Reshaping a nanobody against a Pseudomonas DUF3077 protein

The target, a DUF3077 domain-containing protein from Pseudomonas, or possibly one domain of it: MDRYEPVNKSGITNAPTEELIKSMSQVAATLRSSFTLLLSAAVRLAEAGQDEEASGLVKLAKVIEDAEDTMRIHTKDASEGKIVKLNLH

The starting binder, a nanobody of 124 residues: QVQLVESGGGLVQAGGSLRLSCAASERIDDFWAMGWFRQAPGKEREFVAAIFGRRAFTDYADSVKGRFTISRDNNKNTISLQMNSLKPEDTAVYYCAADSAPRYSRREEYYDHWGQGTQVTVSS

A model of the two together, with the target as the first chain:
Amino acid sequence: MDRYEPVNKSGITNAPTEELIKSMSQVAATLRSSFTLLLSAAVRLAEAGQDEEASGLVKLAKVIEDAEDTMRIHTKDASEGKIVKLNLH
Amino acid sequence: QVQLVESGGGLVQAGGSLRLSCAASERIDDFWAMGWFRQAPGKEREFVAAIFGRRAFTDYADSVKGRFTISRDNNKNTISLQMNSLKPEDTAVYYCAADSAPRYSRREEYYDHWGQGTQVTVSS
Repeated sequence: MDRYEPVNKSGITNAPTEELIKSMSQVAATLRSSFTLLLSAAVRLAEAGQDEEASGLVKLAKVIEDAEDTMRIHTKDASEGKIVKLNLH
Repeated sequence: QVQLVESGGGLVQAGGSLRLSCAASERIDDFWAMGWFRQAPGKEREFVAAIFGRRAFTDYADSVKGRFTISRDNNKNTISLQMNSLKPEDTAVYYCAADSAPRYSRREEYYDHWGQGTQVTVSS
């Protein structure tokens, strides 16, 4: 049973949109964990004298940080009713 | 031109606490990394702590880990260094530094912008 009744875009959320919010939040959390892991690994590589490899991991971490920001923006928009997933059919 | 200005240095007894601040003339959101280095008399400048990226990944030198905390306040456009359990060997000039490029380093040559430094003296 859904916590919220289905709505036609006049409400804040509906069950399909709530499910989307949960999915996007999980992806954002995974990206956050990946960012931390990459920077931790870059520390170890730099301490081992592998500066070029450490720099490569930091560049990837920056890309992941940007991706998390994008995902959280969409998650916020859906939570505020600016993005709605419809159950068509 | 970016200007970094440190404040909060001074004389403190061993075991005491001190909080350093660094104000930036440009938005600190524009830097990939900001951090603190220090130089004791007759020694090379060494890494203390830094914050990397918008998610504020923090890194600390082993000698200060657990005693020092770096923080960032985007609203005040500052970074800070809370220094607890101070020891005489923490006596140094402390410098604020910033790097715009997305790279990791505890090496001072990667930081493009530097403050003038603030003296911290820890008496026994």

The site is helical. The target's F35, L39, V43 and V58 offer nonpolar surface, its E65, D66, E68 and D69 form an acidic cluster near the basic R32, K62 and R72, and its E47 and D51 add further negative charge. The binder meets this surface with its three loops, CDR1, CDR2 and CDR3. Numbering is sequential along each chain and follows no antibody scheme.

All structures and outcomes here are computed from models of the complex, and none is measured. Each variant is made from the running best, initially the starting binder, and compared with it.

Problem: What does D99->I do in the binder's CDR3?

Solution: The variant is predicted to bind better and becomes the running best. Neither side chain steadily touches the target, so any effect is probably indirect. Elsewhere, binder F52 and D59 gain packing on target L39 and V43, while binder W32 and F57 lose it on target F35.

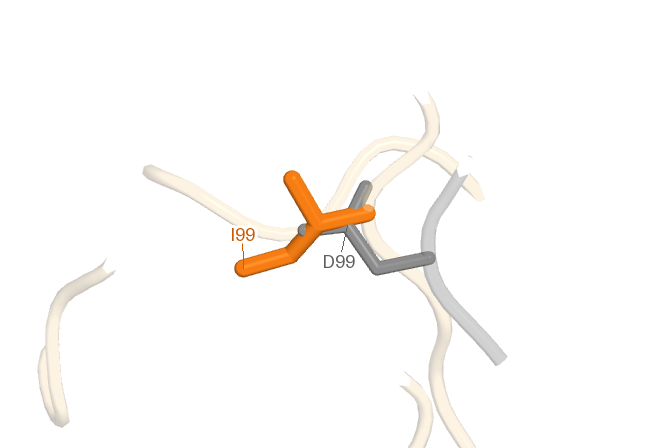
D99->I has no target residue near enough to draw; close-ups show old side chains in gray, new ones in orange and target residues in blue. Each close-up shows one of several predicted models, with close polar atoms joined by dashes; the text counts only contacts that most of the models share.

Problem: How does the binder fare with D59->W in CDR2 and P102->Q and R103->I in CDR3?

Solution: It ranks far worse, with no reliable binding pose. Before the change, binder D59 rests on target V43, P102 rests on target K62, and R103 grazes target S55 and V58. Tryptophan may be too bulky here, but the three effects cannot be separated.

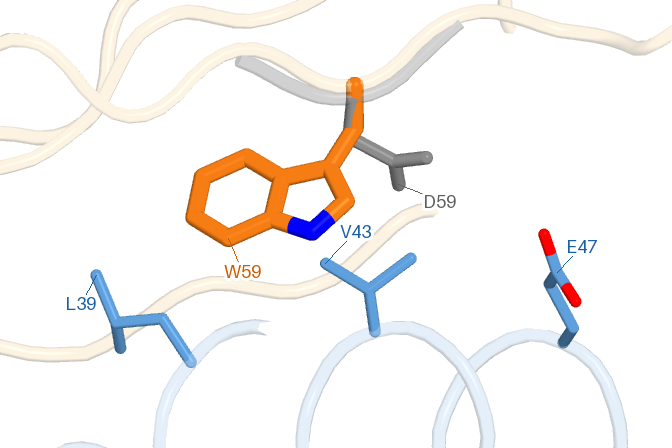
D59->W, laid onto the earlier design's pose, with target L39, V43 and E47.

Problem: What follows from W32->Q in CDR1?

Solution: The replacement is predicted to be harmless, and the running best stays. Tryptophan packs on target V58 and K62, whereas glutamine keeps only V58. Binder Y104 also gains contact with that valine, perhaps offsetting the loss.

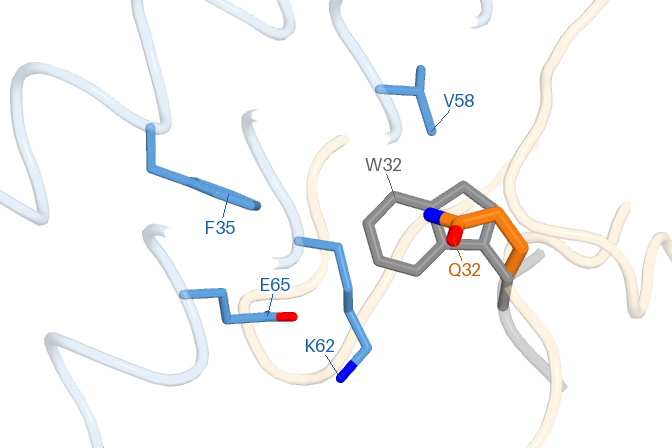
W32->Q with target F35, V58, K62 and E65.

Problem: What happens when CDR3 takes P102->G and R103->Y together?

Solution: The pair is predicted to bind far worse, and the model cannot place the binder with confidence. Glycine removes the ring that lies against target K62, while tyrosine puts an aromatic group near target S55 and V58. Either replacement, or their combination, could be responsible.

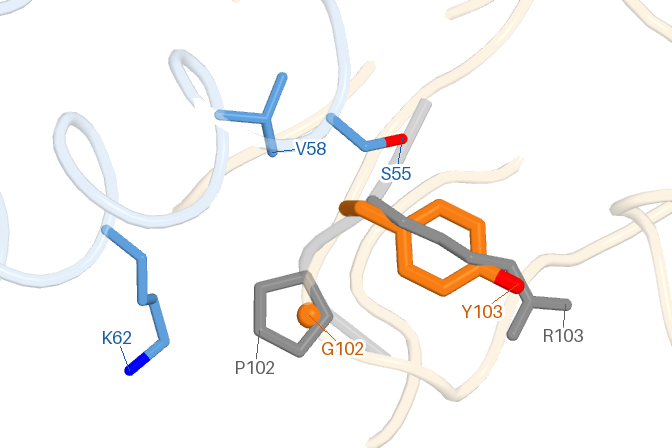
P102->G and R103->Y, laid onto the earlier design's pose, with target S55, V58 and K62.

Problem: How do F52->Y and R54->Q affect CDR2?

Solution: This variant ranks far worse. Tyrosine still packs on target L39. Glutamine keeps the packing and backbone hydrogen bond to target E65 but loses arginine's salt bridges to target E65, D66 and D69. The missing charge is a plausible cause, although neither replacement is isolated and CDR3 also loses hydrogen bonds to target S55 and D51.

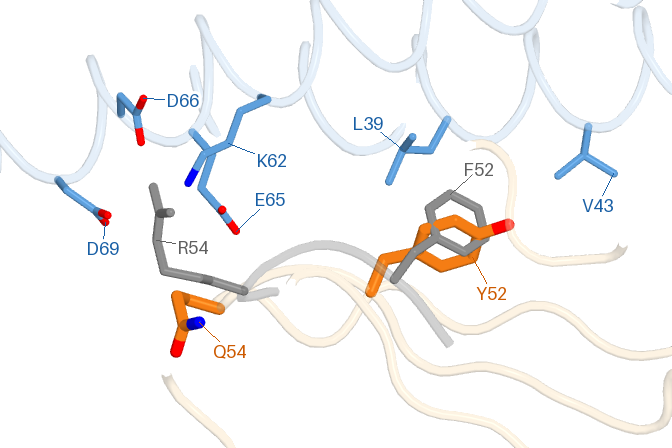
F52->Y and R54->Q with target L39, V43, K62, E65, D66 and D69.

Problem: What about R54->K on its own?

Solution: The replacement is predicted to be harmful. Lysine keeps the positive charge, the packing and the backbone hydrogen bond to target E65, yet forms a salt bridge only with target D69. Arginine's broad guanidinium group probably spans the three acids in a way a single amino group cannot.

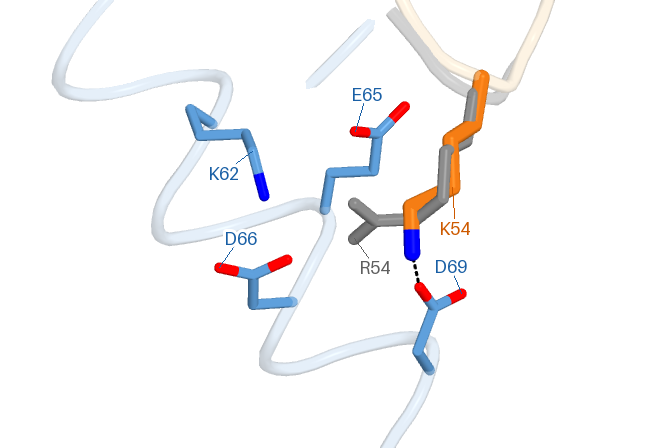
R54->K with target K62, E65, D66 and D69.

Problem: Where do R54->S, R103->H and R107->H leave the binder?

Solution: It is predicted to bind far worse and has no dependable pose. Binder R54 normally bridges the acidic cluster, R107 pairs with target D51, and R103 makes only glancing contact. Losing three positive charges likely suits this acidic site poorly, though each one's share is unknown.

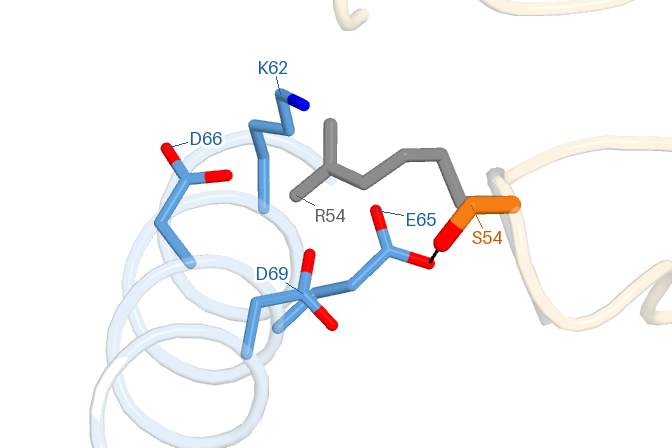
R54->S with target K62, E65, D66 and D69.

Problem: What does R103->Y do alone?

Solution: The variant ranks worse. Tyrosine packs on target S55, where arginine only brushes S55 and V58, so the contacts do not explain the decline. The setback is smaller than when P102->G accompanies it.

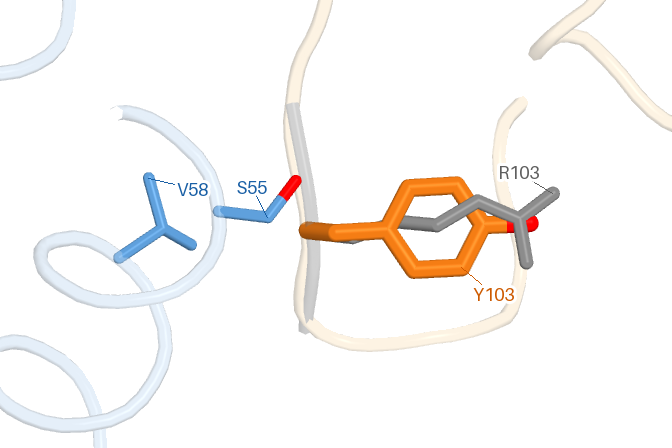
R103->Y with target S55 and V58.

Problem: How does S105->D play out in CDR3?

Solution: It is predicted to be very harmful, leaving the binder's placement uncertain. Serine packs against target D51 and hydrogen-bonds to it. Aspartate would set one negative charge beside another, probably turning an attraction into a repulsion.

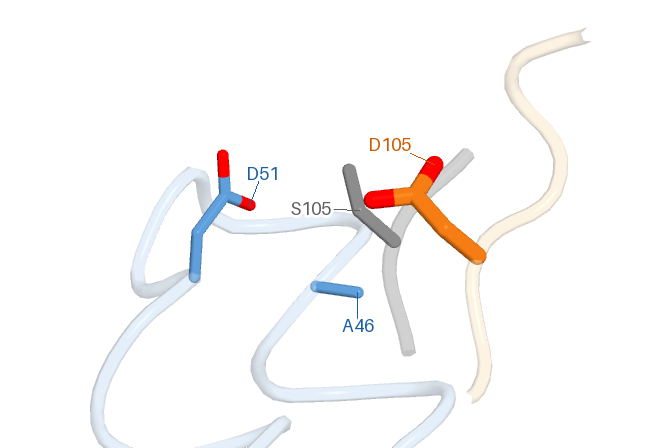
S105->D with target A46 and D51.

Problem: What comes of R55->Y in CDR2?

Solution: The variant ranks about level and is not kept. Arginine forms salt bridges with target E68 and D69 but also sits near the like charges of target R32 and R72. Tyrosine gives up both the attraction and the repulsion, still packs on target R32 and F35, and hydrogen-bonds to target E68. These changes may roughly cancel.

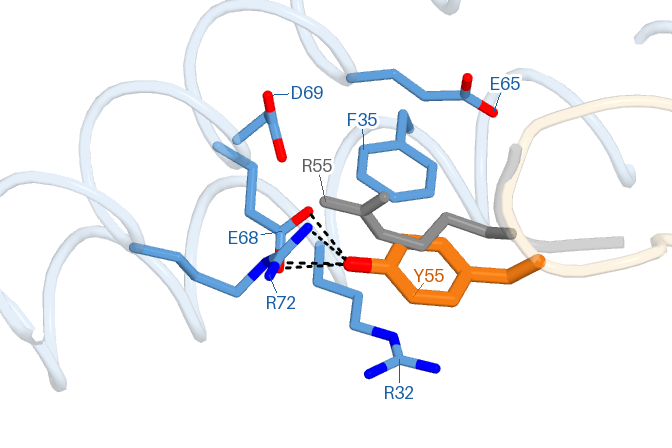
R55->Y with target R32, F35, E65, E68, D69 and R72.

Problem: What is the effect of F57->S and D59->S in CDR2?

Solution: The binder is predicted to bind far worse. F57 covers target T36, L39, S40 and V43, while serine only skims target F35 and L39. Binder position 59 also loses its hold on target V43. Uncovering this largely nonpolar patch is the likely cost of the pair.

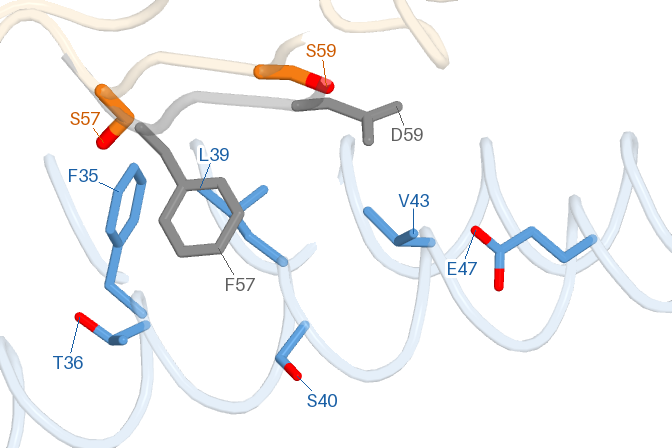
F57->S and D59->S with target F35, T36, L39, S40, V43 and E47.

Problem: How does CDR2 respond to G53->N, R54->Y and R55->K?

Solution: The variant ranks far worse, and no convincing pose emerges. Binder G53 lies just at the edge of target E65, and the two arginines supply the salt bridges to the acidic cluster. Losing R54 fits the earlier declines, but crowding by asparagine or the change to lysine could contribute.

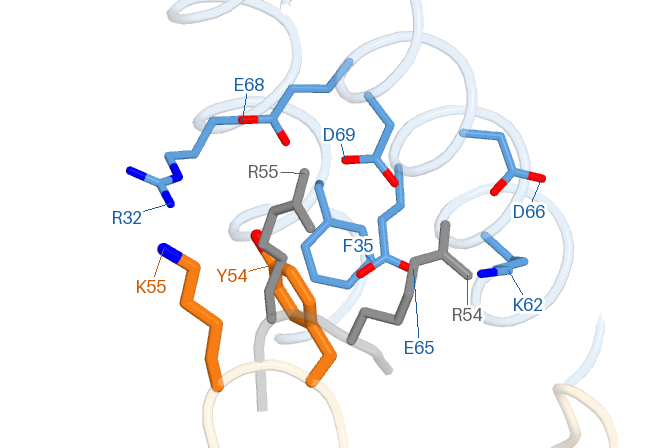
R54->Y and R55->K with target R32, F35, K62, E65, D66, E68 and D69.

Problem: What do F52->Q in CDR2 and Y110->N in CDR3 bring?

Solution: Together they are predicted to be neutral, so the running best stands. Packing on target L39 fades at position 52, and packing on target D51 disappears at position 110. Binder W32 and F57 gain contact with target F35, which may compensate.

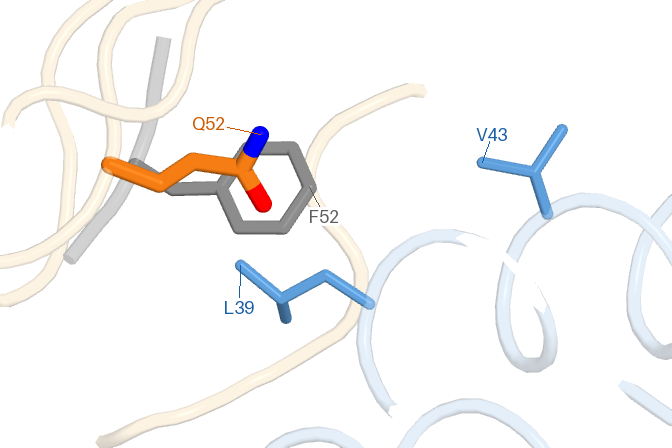
F52->Q with target L39 and V43.

Problem: What results from R54->S with R106->S?

Solution: The pair is predicted to be very harmful, and the pose is unresolved. Serine is too short and lacks the charge to reproduce R54's salt bridges, or the one from CDR3's R106 to target E47. The result does not show how much R106 matters by itself.

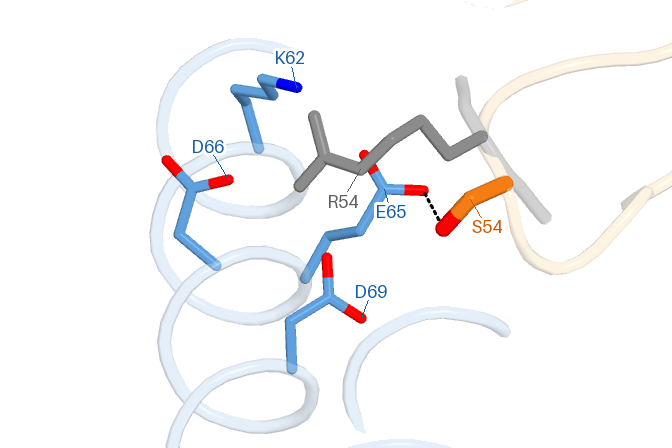
R54->S with target K62, E65, D66 and D69.

Problem: How does R107->S fare in CDR3?

Solution: It ranks about the same and is not carried forward. The salt bridge to target D51 dwindles to a faint contact. That bridge seems to add little, perhaps because water competes for the charges or because binder S105 already engages D51.

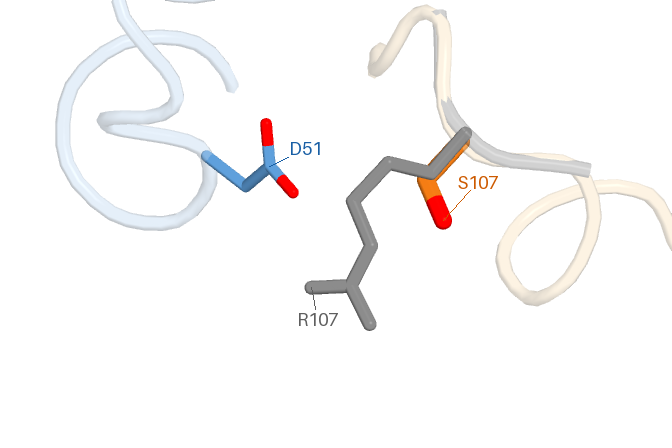
R107->S with target D51.

Problem: What happens with R54->M, F57->A and P102->G?

Solution: The variant is predicted to bind far worse and cannot be reliably positioned. Methionine offers length without charge to the acidic cluster, alanine cannot cover target L39 and V43 as phenylalanine does, and glycine removes the ring beside target K62. The first two echo earlier losses, but none is isolated.

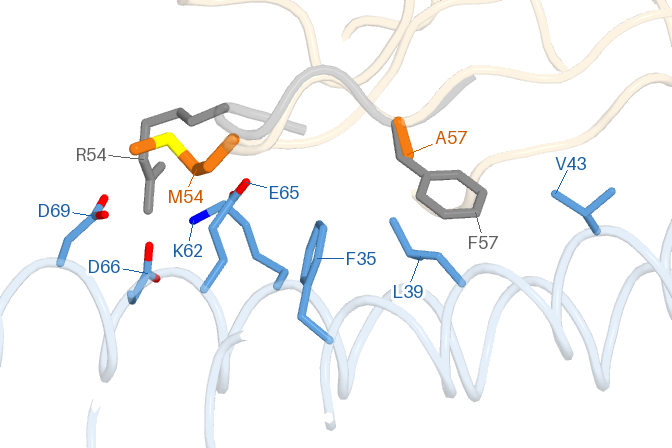
R54->M and F57->A, laid onto the earlier design's pose, with target F35, L39, V43, K62, E65, D66 and D69.

Problem: What do F52->D, R54->Q and D59->S do to CDR2?

Solution: They rank far worse, again without a trustworthy pose. Aspartate would bring charge to the nonpolar target L39, glutamine removes the charge facing the acidic cluster, and serine shortens the side chain on target V43. Any of these could contribute.

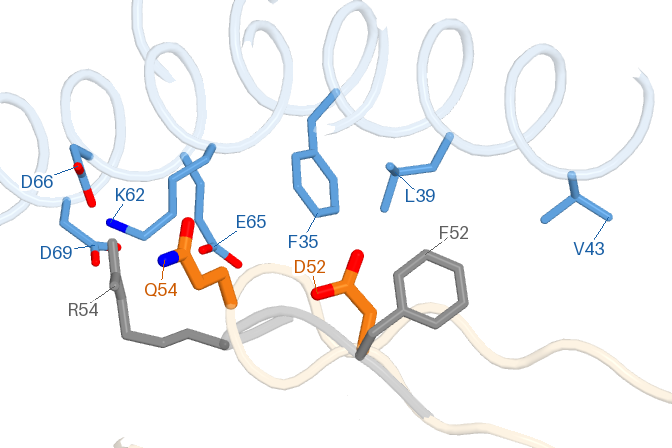
F52->D and R54->Q, laid onto the earlier design's pose, with target F35, L39, V43, K62, E65, D66 and D69.

Problem: What follows from D30->S and A33->V in CDR1?

Solution: This variant is predicted to bind far better and becomes the running best. Position 30 has no steady target contact before or after, and valine only grazes target V58. Their neighbor W32, however, gains packing on target F35, L39 and A61, and binder R54 no longer sits close to the like charge of target K62. The pair may work by reseating the loop.

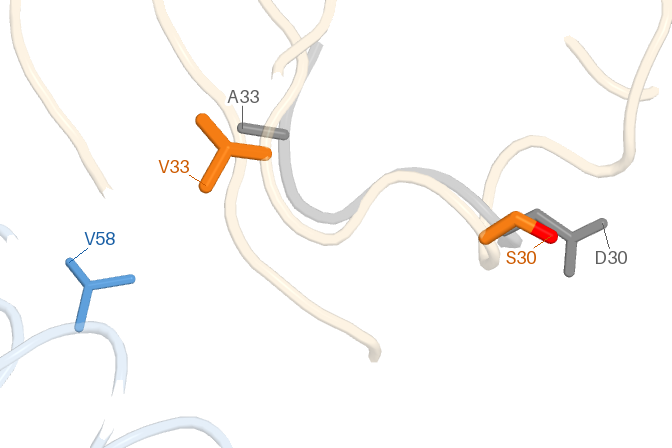
D30->S and A33->V with target V58.

Problem: How does CDR3 fare with A101->K, P102->G and R103->G?

Solution: The variant ranks better and is carried forward. Position 101 has no steady target contact either way. Binder P102 and R103, which by now pack on target K59 and S55, give way to glycines that scarcely touch the surface. The contacts do not explain the gain, though the loop may settle more easily. P102->G also appears in two poorly ranked variants, so its effect may depend on its company.

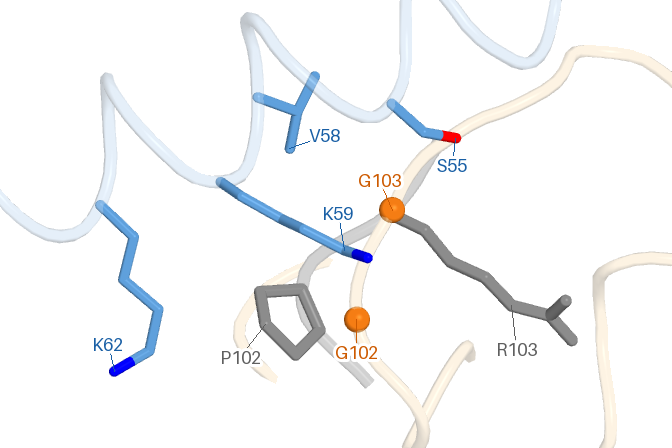
P102->G and R103->G with target S55, V58, K59 and K62.

This last variant is the overall best. It carries D30->S, A33->V, D99->I, A101->K, P102->G and R103->G, and is predicted to bind far better than the start, with a confidently modeled interface.

Its sequence: QVQLVESGGGLVQAGGSLRLSCAASERIDSFWVMGWFRQAPGKEREFVAAIFGRRAFTDYADSVKGRFTISRDNNKNTISLQMNSLKPEDTAVYYCAAISKGGYSRREEYYDHWGQGTQVTVSS

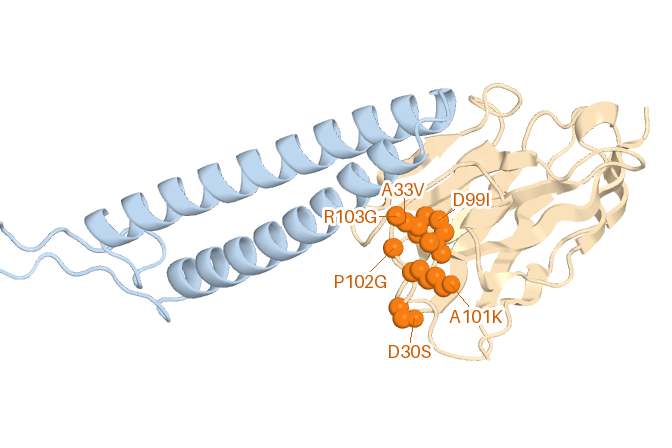
The final complex, with the target pale blue, the binder pale orange and side chains that differ from the start as orange spheres.

For this target, the predictions favor arginine at binder position 54, reaching target E65, D66 and D69. Every variant that replaces it ranks lower, even with lysine. They also favor large nonpolar side chains over the target's F35, L39, V43 and V58, supplied by binder F57, W32 and F52. W32 packs broadly in the final design, although both it and F52 tolerate glutamine in an earlier one. At binder position 105, a small, neutral hydrogen-bonding side chain suits target D51, while positions 55 and 107 appear more forgiving.

The predictions argue against an acid at binder position 105, tyrosine at 103, and shrinking 57 and 59 together. The favored replacements all lie at positions with little or no target contact in the final design, which suggests keeping the main contacts and adjusting the loops that present them.